# Substitutions in a minibinder against a Deinococcus UspA domain-containing protein

The target was a UspA domain-containing protein from Deinococcus.

Target sequence: MLKTVLVPVDDDPCSEHCVQYAFDLARLLGSQVVILHVATCADGLDRGKTILERLGHGGRFPARMLLIQHPSVPEAVLKVIEKHKADLLLLGRCAGDAFTVREGIREKLLEQSPIPVQVVPIQMKTRPSYLDRFQTGV

Starting binder sequence: MVEIKATPDKKEFLKKLKKEMKKVGMEEIFPLLYFAYKYYIEIPPEFEGEAIVEIYYKGRIVRLTIKR

Predicted structure:
């Protein structure tokens, strides 16, 4: 039974689609969404707060926002999976990610995750739906 | 890797999907594949090209290709 969907996020278009997909999935299954940002140093904490406010809209149920400082993004994500008993890890794939730090993180998570990892497609030509309104609140 | 191509015929696709997941012993991820099908083929937004959904679990990759 899928009870908790974990969505690691950054300030890229993949994160917005991934969060929307997670909300729609969770609505269907009655699951909780946990939106996580990992700041790799203290300097990134304020940026992380801004990212979470934009994507989560603060106070929305059943979503939970987590901001964690940790030098290793994959290790932090794996710790959150265990602590929050996540049942699904949801990752986005951005166009142009082939040689980025983000791809290296995804590769490690795909190898090490103890739960299913679903990669959500981003390269779609879509018209904004009413569910995409979360994108316009920034 | 298990590759599955979605079809617009929902009954035919779900029958195929269930059969394939049973064959490879991955019935537990069937709900994820079902939702992906519903999300990308039945429900807006409109899209052009293919949606490729990948699920990694227990050292296996299931790839669902969805065309409209």

All structures and binding effects described here came from computation rather than measurement.

## The second helix, second strand and connecting loop

The first candidate changed Phe35 to Val, Ala36 to Phe and Tyr39 to Met in the binder's second helix. Phe35 had lain against target Tyr21, Asp24, Leu25 and Leu28, Ala36 had grazed target Tyr21 and Gln118, and Tyr39 had touched target Tyr21 and hydrogen-bonded to Asp24. Together, the substitutions seemed to hurt predicted binding badly, so the starting design remained the template, the best design so far and the basis for the next candidate. The binder shifted, with Val35 meeting target Leu29, Phe36 meeting Tyr21, Leu25 and Gln118, and Met39 meeting Leu28. Redistributing the aromatic bulk probably spoiled the fit, though no substitution could be blamed individually.

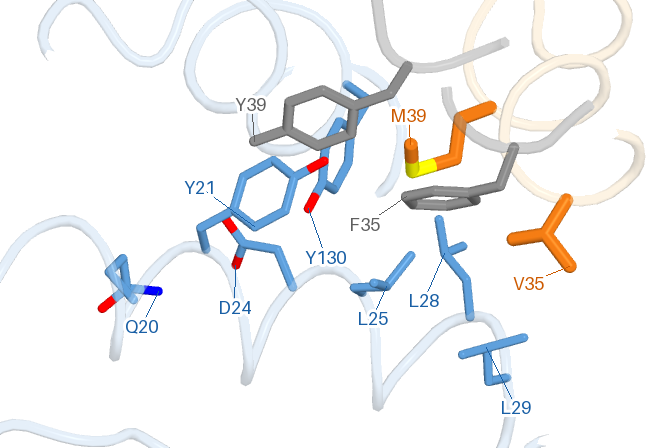
Binder Tyr39 to Met and Phe35 to Val, with old side chains gray and new ones orange, near target Tyr21, Asp24, Leu28 and Leu29 in blue. Only one of the repeated predictions is pictured each time, with dashes for its possible hydrogen bonds; the text goes by what most predictions agree on, which may be fewer bonds.

On the binder's second strand, Glu54 to Gln altered a residue that had formed a salt bridge with target Arg93 and a backbone hydrogen bond with Val119. The modelled complex stayed about as stable as before, and the template was unchanged. Gln54 lost the salt bridge but kept the backbone bond, suggesting that the charge pair contributed little.

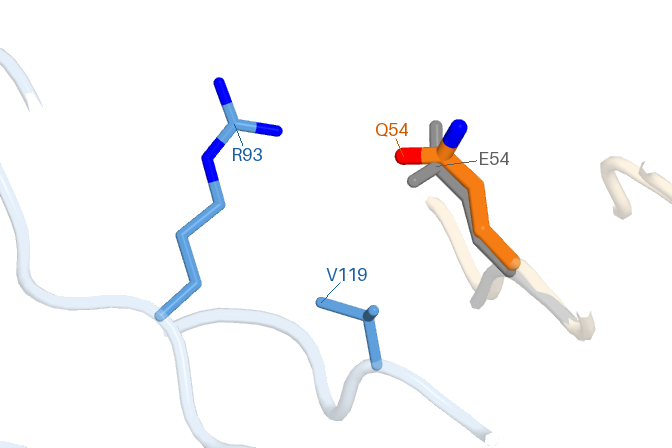
Binder Glu54 to Gln beside target Arg93 and Val119.

Next came Tyr39 to His, Phe47 to Tyr and Val53 to Ile. Tyr39 had engaged target Tyr21 and Asp24, Phe47 in the binder's loop had brushed target Thr126, and Val53 on the strand had rested on target Gln118 and Pro121. The predicted interface was roughly equal to the template's, and the candidate was set aside. His39 kept target Tyr21 but lost Asp24, Tyr47 reached Met124 and Lys125, and Ile53 retained valine's partners. The hydrogen bond to Asp24 therefore looked dispensable.

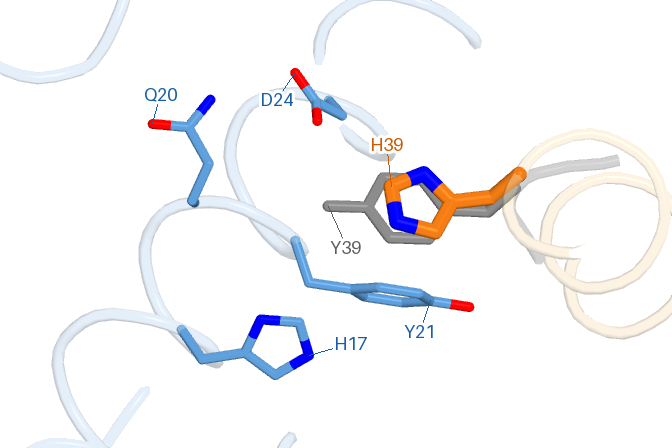
Binder Tyr39 to His near target His17, Gln20, Tyr21 and Asp24.

Pro44 to Asn changed a binder loop residue with no lasting target contact. The model suggested that affinity stayed about where it was, and the template kept proline. Asn44 found no partner either, and binder Tyr40 slipped off target Tyr21 at no evident cost.

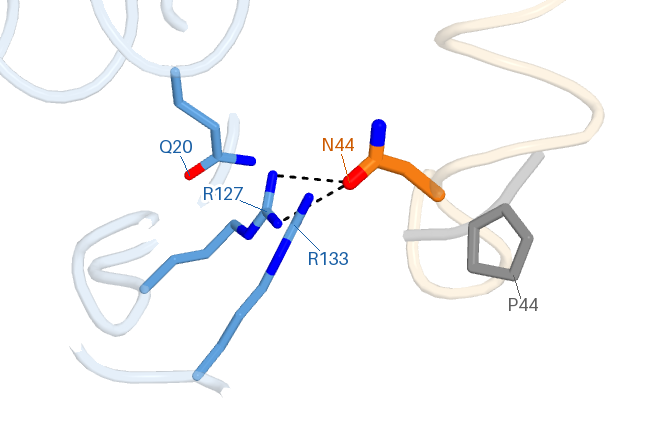
Binder Pro44 to Asn with target Gln20, Arg127 and Arg133.

## Around the target's Leu2 and Leu88

Leu32 to Asp put a charge where the binder's second helix had nestled against target Leu2 and Leu88. Once it was introduced, the predicted interaction weakened sharply, and it was dropped. Asp32 touched target Met1 and Leu2 and hydrogen-bonded to the Leu2 backbone, but the binder moved, and its Phe35 lost target Tyr21, Asp24 and Leu25. A carboxylate is costly to bury among leucines, and the new hydrogen bonds, including one from binder Tyr37 to target Gln118, apparently could not compensate.

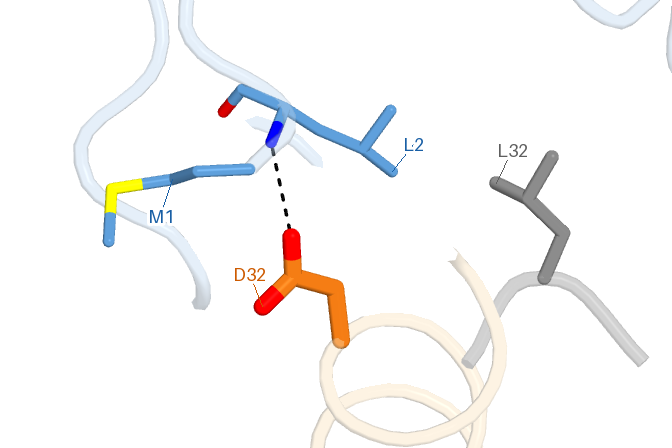
Binder Leu32 to Asp near target Met1 and Leu2, with the old binder laid onto the new pose.

Another candidate combined Leu32 to Arg, Glu46 to Gln and Glu54 to Arg. Leu32 had sat against those same target leucines, Glu46 in the loop had skimmed target Thr126, and Glu54 had paired with target Arg93 and Val119. The combination seemed very harmful to predicted binding and was discarded. No reliable placement emerged, so there were no new contacts to read. Arg32 plausibly suited the hydrophobic patch poorly, and Arg54 may have repelled target Arg93.

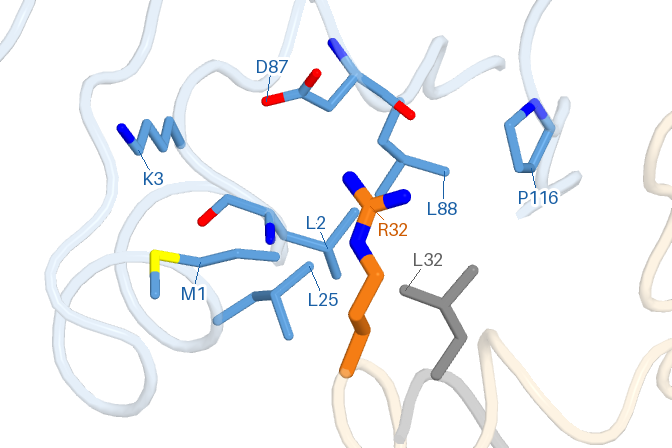
Binder Leu32 to Arg near target Leu2, Leu25 and Leu88, with the variant laid onto the earlier design's pose.

Leu32 to Thr came with Tyr40 to Ala and Tyr57 to Phe. Besides Leu32's leucine contacts, this involved helix residue Tyr40, which had hydrogen-bonded to target His17 and touched Tyr21 and Pro121, and strand residue Tyr57, which had covered target Ile115 and Pro116. Owing to these substitutions, the modelled complex weakened, and the template stood. In a shifted pose, Thr32 kept only target Leu88, Ala40 scarcely reached Ile122, and Phe57 held tyrosine's partners. Lost bulk at binder positions 32 and 40 was the likelier cause, which a new salt bridge from binder Glu50 to target Lys125 did not offset.

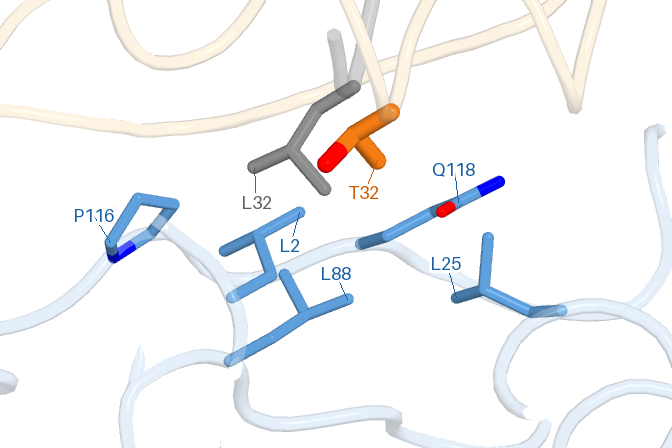
Binder Leu32 to Thr among target Leu2, Leu25, Leu88 and Pro116.

## The loop and its flanking helix and strand

Phe47 to Leu replaced the binder loop ring that had brushed target Thr126. The predicted interface was about as good as the template's, and the substitution was not kept. Leu47 settled against target Met124, suggesting that this template did not need a ring there.

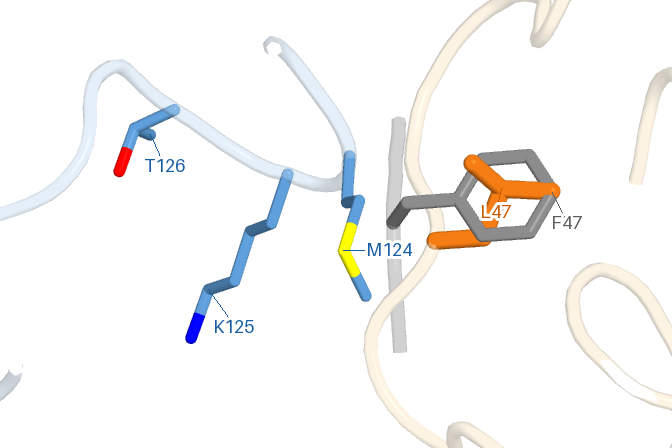
Binder Phe47 to Leu beside target Met124, Lys125 and Thr126.

Phe35 to Met removed the binder ring lying across target Tyr21, Asp24, Leu25 and Leu28. The model suggested lower affinity than before, so phenylalanine stayed. Met35 touched target Leu25, Leu28 and Leu29 but lost Tyr21 and Asp24. A flexible hydrophobic chain probably covered this helical surface less well than a broad, rigid ring.

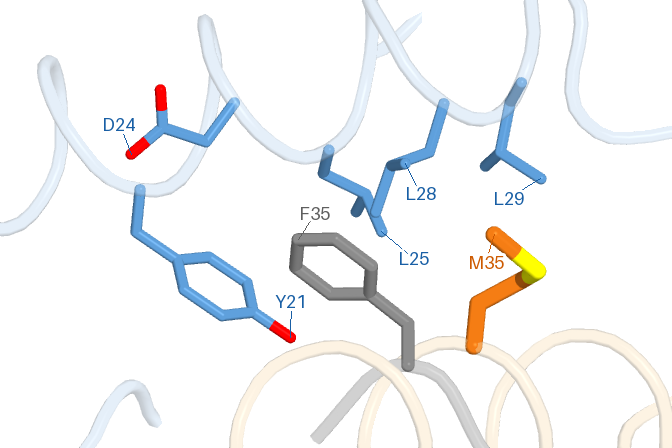
Binder Phe35 to Met against target Tyr21, Asp24, Leu25, Leu28 and Leu29.

Ile29 to Thr, Tyr56 to Glu and Tyr57 to Arg were then made together. Ile29 in the second helix had touched target Pro116. On the strand, Tyr56 had lain on target Leu110 and Val119 while pairing backbones with Val117, and Tyr57 had covered target Ile115 and Pro116. Predicted binding seemed to suffer greatly, and the candidate was dropped. The binder could not be placed with confidence. Polar and charged groups were presumably poor partners for this nonpolar surface, although their separate effects were unknown.

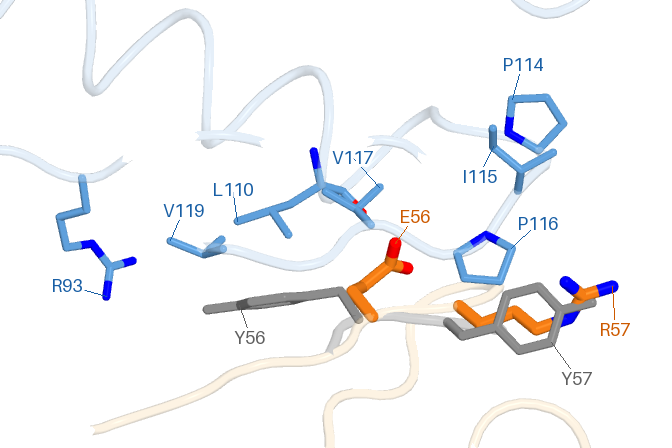
Binder Tyr56 to Glu and Tyr57 to Arg with target Leu110, Ile115, Pro116, Val117 and Val119.

Ala36 to Thr enlarged a binder helix residue that had only grazed target Tyr21 and Gln118. With it in place, the predicted interaction persisted essentially unaltered, and the template kept alanine. Thr36 hydrogen-bonded to target Gln118 while binder Phe35 lost target Asp24, so a small gain and loss may have cancelled.

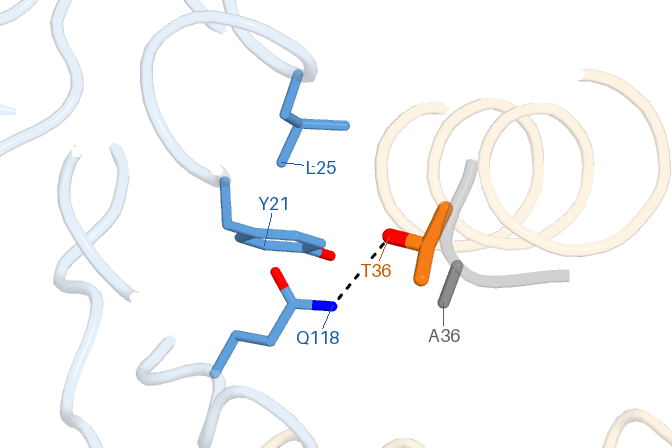
Binder Ala36 to Thr near target Tyr21, Leu25 and Gln118.

Pro45 to Gly changed a binder loop residue that had no persistent contact with the target. Owing to this substitution, the modelled complex strengthened, and the candidate became the template. Gly45 itself still had no steady partner. Elsewhere, binder Tyr34 reached target Leu28, Tyr40 hydrogen-bonded to the backbone of target Pro121, and Phe47 settled onto that proline, while Tyr39 lost its packing against target Asp24 and Tyr57 left Ile115. Glycine's backbone freedom probably let the loop and its neighbours seat better.

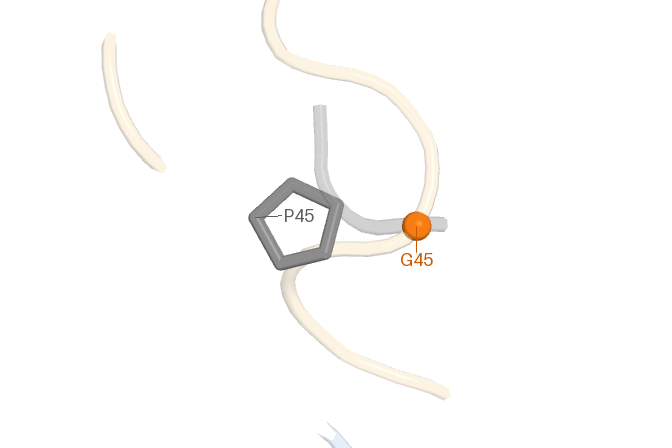
Binder Pro45 to Gly, with the old binder laid onto the new pose and no target residue close enough to draw.

On the Gly45 template came Pro44 to Asn, Glu46 to Asp and Ala51 to Leu. Neither loop residue had held a steady contact, and Ala51 on the strand had just reached target Pro121. The predicted interface was worse than the template's, and none of these was carried forward. Asn44 met target Met124, Asp46 hydrogen-bonded to Thr126, and Leu51 covered Pro121 and Gln123. Some earlier contacts returned, but binder Phe47 lost target Pro121, Leu32 lost Leu25 and Tyr34 lost Leu28. Leu51 may have displaced Phe47, though it was never tested alone.

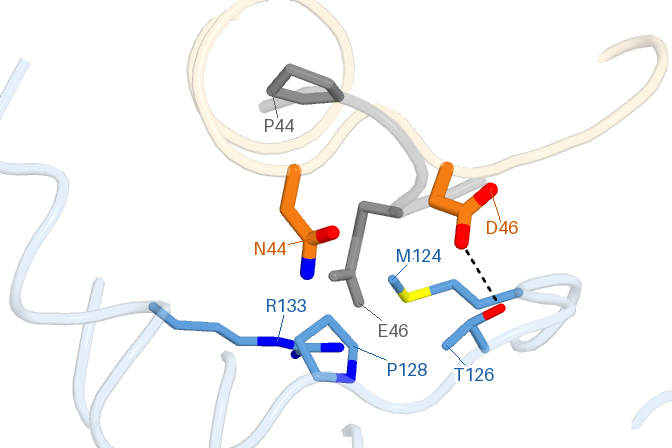
Binder Glu46 to Asp and Pro44 to Asn near target Met124, Thr126, Pro128 and Arg133.

## Along the target helix from Tyr21 to Leu29

Phe35 to Met was repeated on the Gly45 template, where the binder's ring still spanned target Tyr21, Asp24, Leu25 and Leu28. The model put affinity far lower than before, and phenylalanine again stayed. Met35 kept those partners except Tyr21, and binder Phe47 came off target Pro121. Every replacement at position 35 had lost target Tyr21, pointing to that aromatic contact as a likely anchor.

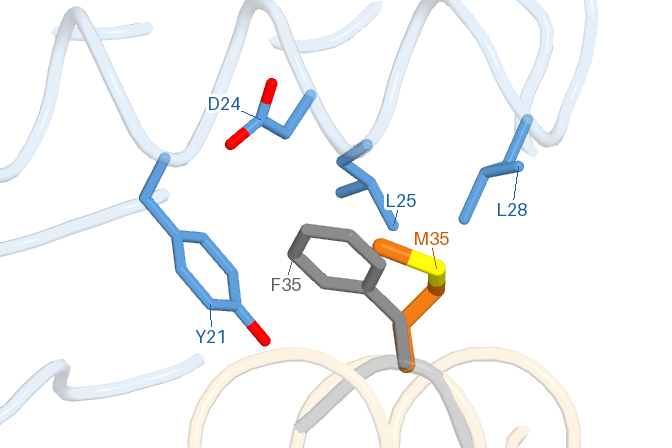
Binder Phe35 to Met beside target Tyr21, Asp24, Leu25 and Leu28.

The following candidate joined Lys11 to Glu, Pro31 to Ile and Pro44 to Asn. Lys11 in the binder's first helix and Pro44 had lacked stable target contacts, while Pro31 in the second helix had skimmed target Leu29. The set seemed to help predicted binding and joined Gly45 in the new template. Ile31 rested against target Leu29, Asn44 met target Tyr130 and Glu11 remained unengaged, while binder Tyr34 left target Leu28. Isoleucine's hydrophobic contact was a plausible contributor, but the credit could not be assigned, since Asn44 had been tested alone only before Gly45 arrived.

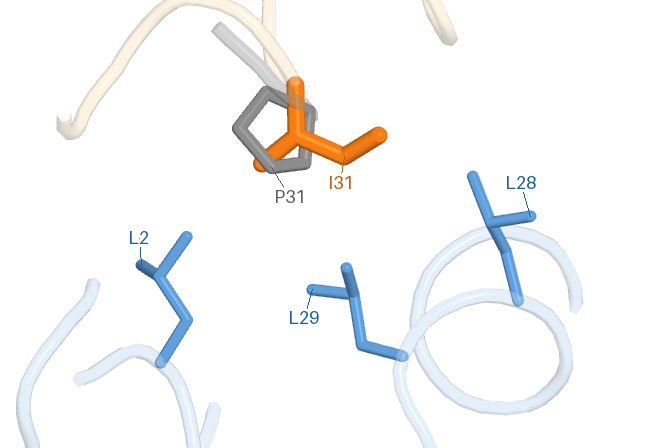
Binder Pro31 to Ile near target Leu2, Leu28 and Leu29.

## The junction of helix and loop

Tyr39 to Arg, Phe47 to Ile and Glu48 to Gly were made on that template. Tyr39 had leaned on target Tyr21, Phe47 had covered target Pro121 and Gln123, and Glu48 had made a backbone hydrogen bond to Gln123 and a salt bridge with target Arg127. With these substitutions the modelled complex weakened greatly, and they were discarded. Arg39 kept target Tyr21 and gained a salt bridge with Asp24, but Ile47 and Gly48 disengaged. Binder Tyr40 lost target Tyr21 and its hydrogen bond to Pro121, and binder Ile52 lost its backbone bond to target Arg93. Releasing the loop probably outweighed the new charge pair.

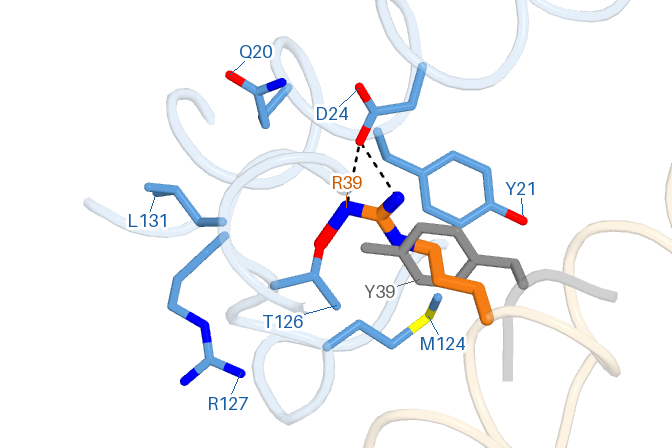
Binder Tyr39 to Arg with target Gln20, Tyr21, Asp24 and Arg127.

Ile43 to Gln changed a residue at the end of the binder's second helix that had no regular target partner. The predicted interface was worse than the template's, so isoleucine remained. Gln43 found no partner either, yet binder Phe47 lost target Pro121 and Gln123, and binder Tyr40 switched its hydrogen bond from target Pro121 to His17. Ile43 may have helped position the loop from within the binder.

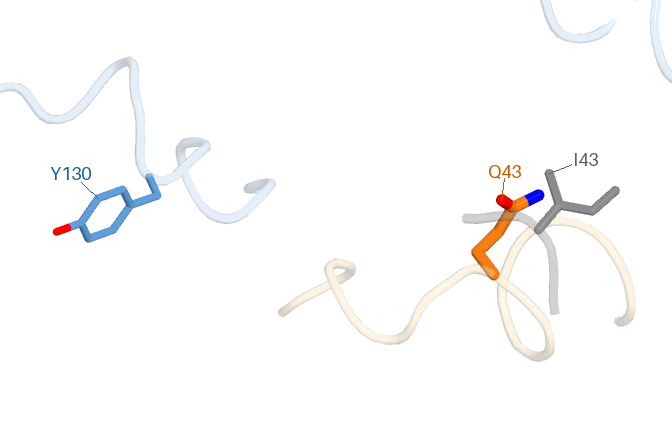
Binder Ile43 to Gln near target Tyr130.

## The whole interface

The best design carried Lys11 to Glu, Pro31 to Ile, Pro44 to Asn and Pro45 to Gly. It was predicted to bind far better than the starting design, with a confidently modelled interface.

Final binder sequence: MVEIKATPDKEEFLKKLKKEMKKVGMEEIFILLYFAYKYYIEINGEFEGEAIVEIYYKGRIVRLTIKR

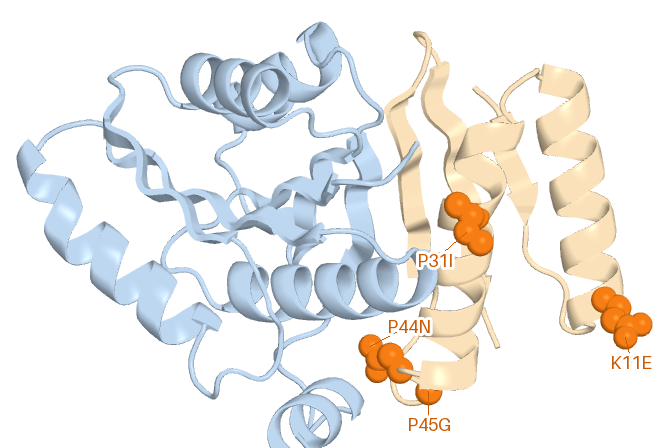
The whole final complex, with the target pale blue, the binder pale orange and side chains that differ from the start as orange spheres.

On the binder's second helix, the predictions favored leucine at 32 against target Leu2, Leu25 and Leu88, and phenylalanine at 35 against target Tyr21 and its neighbours. Support for a hydrophobic residue at 31 and tyrosine at 40 came only from combined substitutions, while position 39 appeared to accept histidine.

On the strand, the favored designs paired the backbones of binder residues 54 and 56 with target Val119 and Val117, and kept aromatic side chains at 56 and 57 over target Leu110 and Pro116. In the loop, the predictions favored glycine at 45, with Phe47 on target Pro121 and Glu48 paired with target Arg127, perhaps supported by the binder's nonpolar Ile43.

The predictions argued against charge at binder position 32, losing the ring at 35 and glutamine at 43. Less directly, they argued against charges at 56 and 57 and trimming the side chains at 40, 47 and 48 once these were engaged. New hydrogen bonds and salt bridges did not rescue predicted binding in candidates that disturbed the main hydrophobic contacts.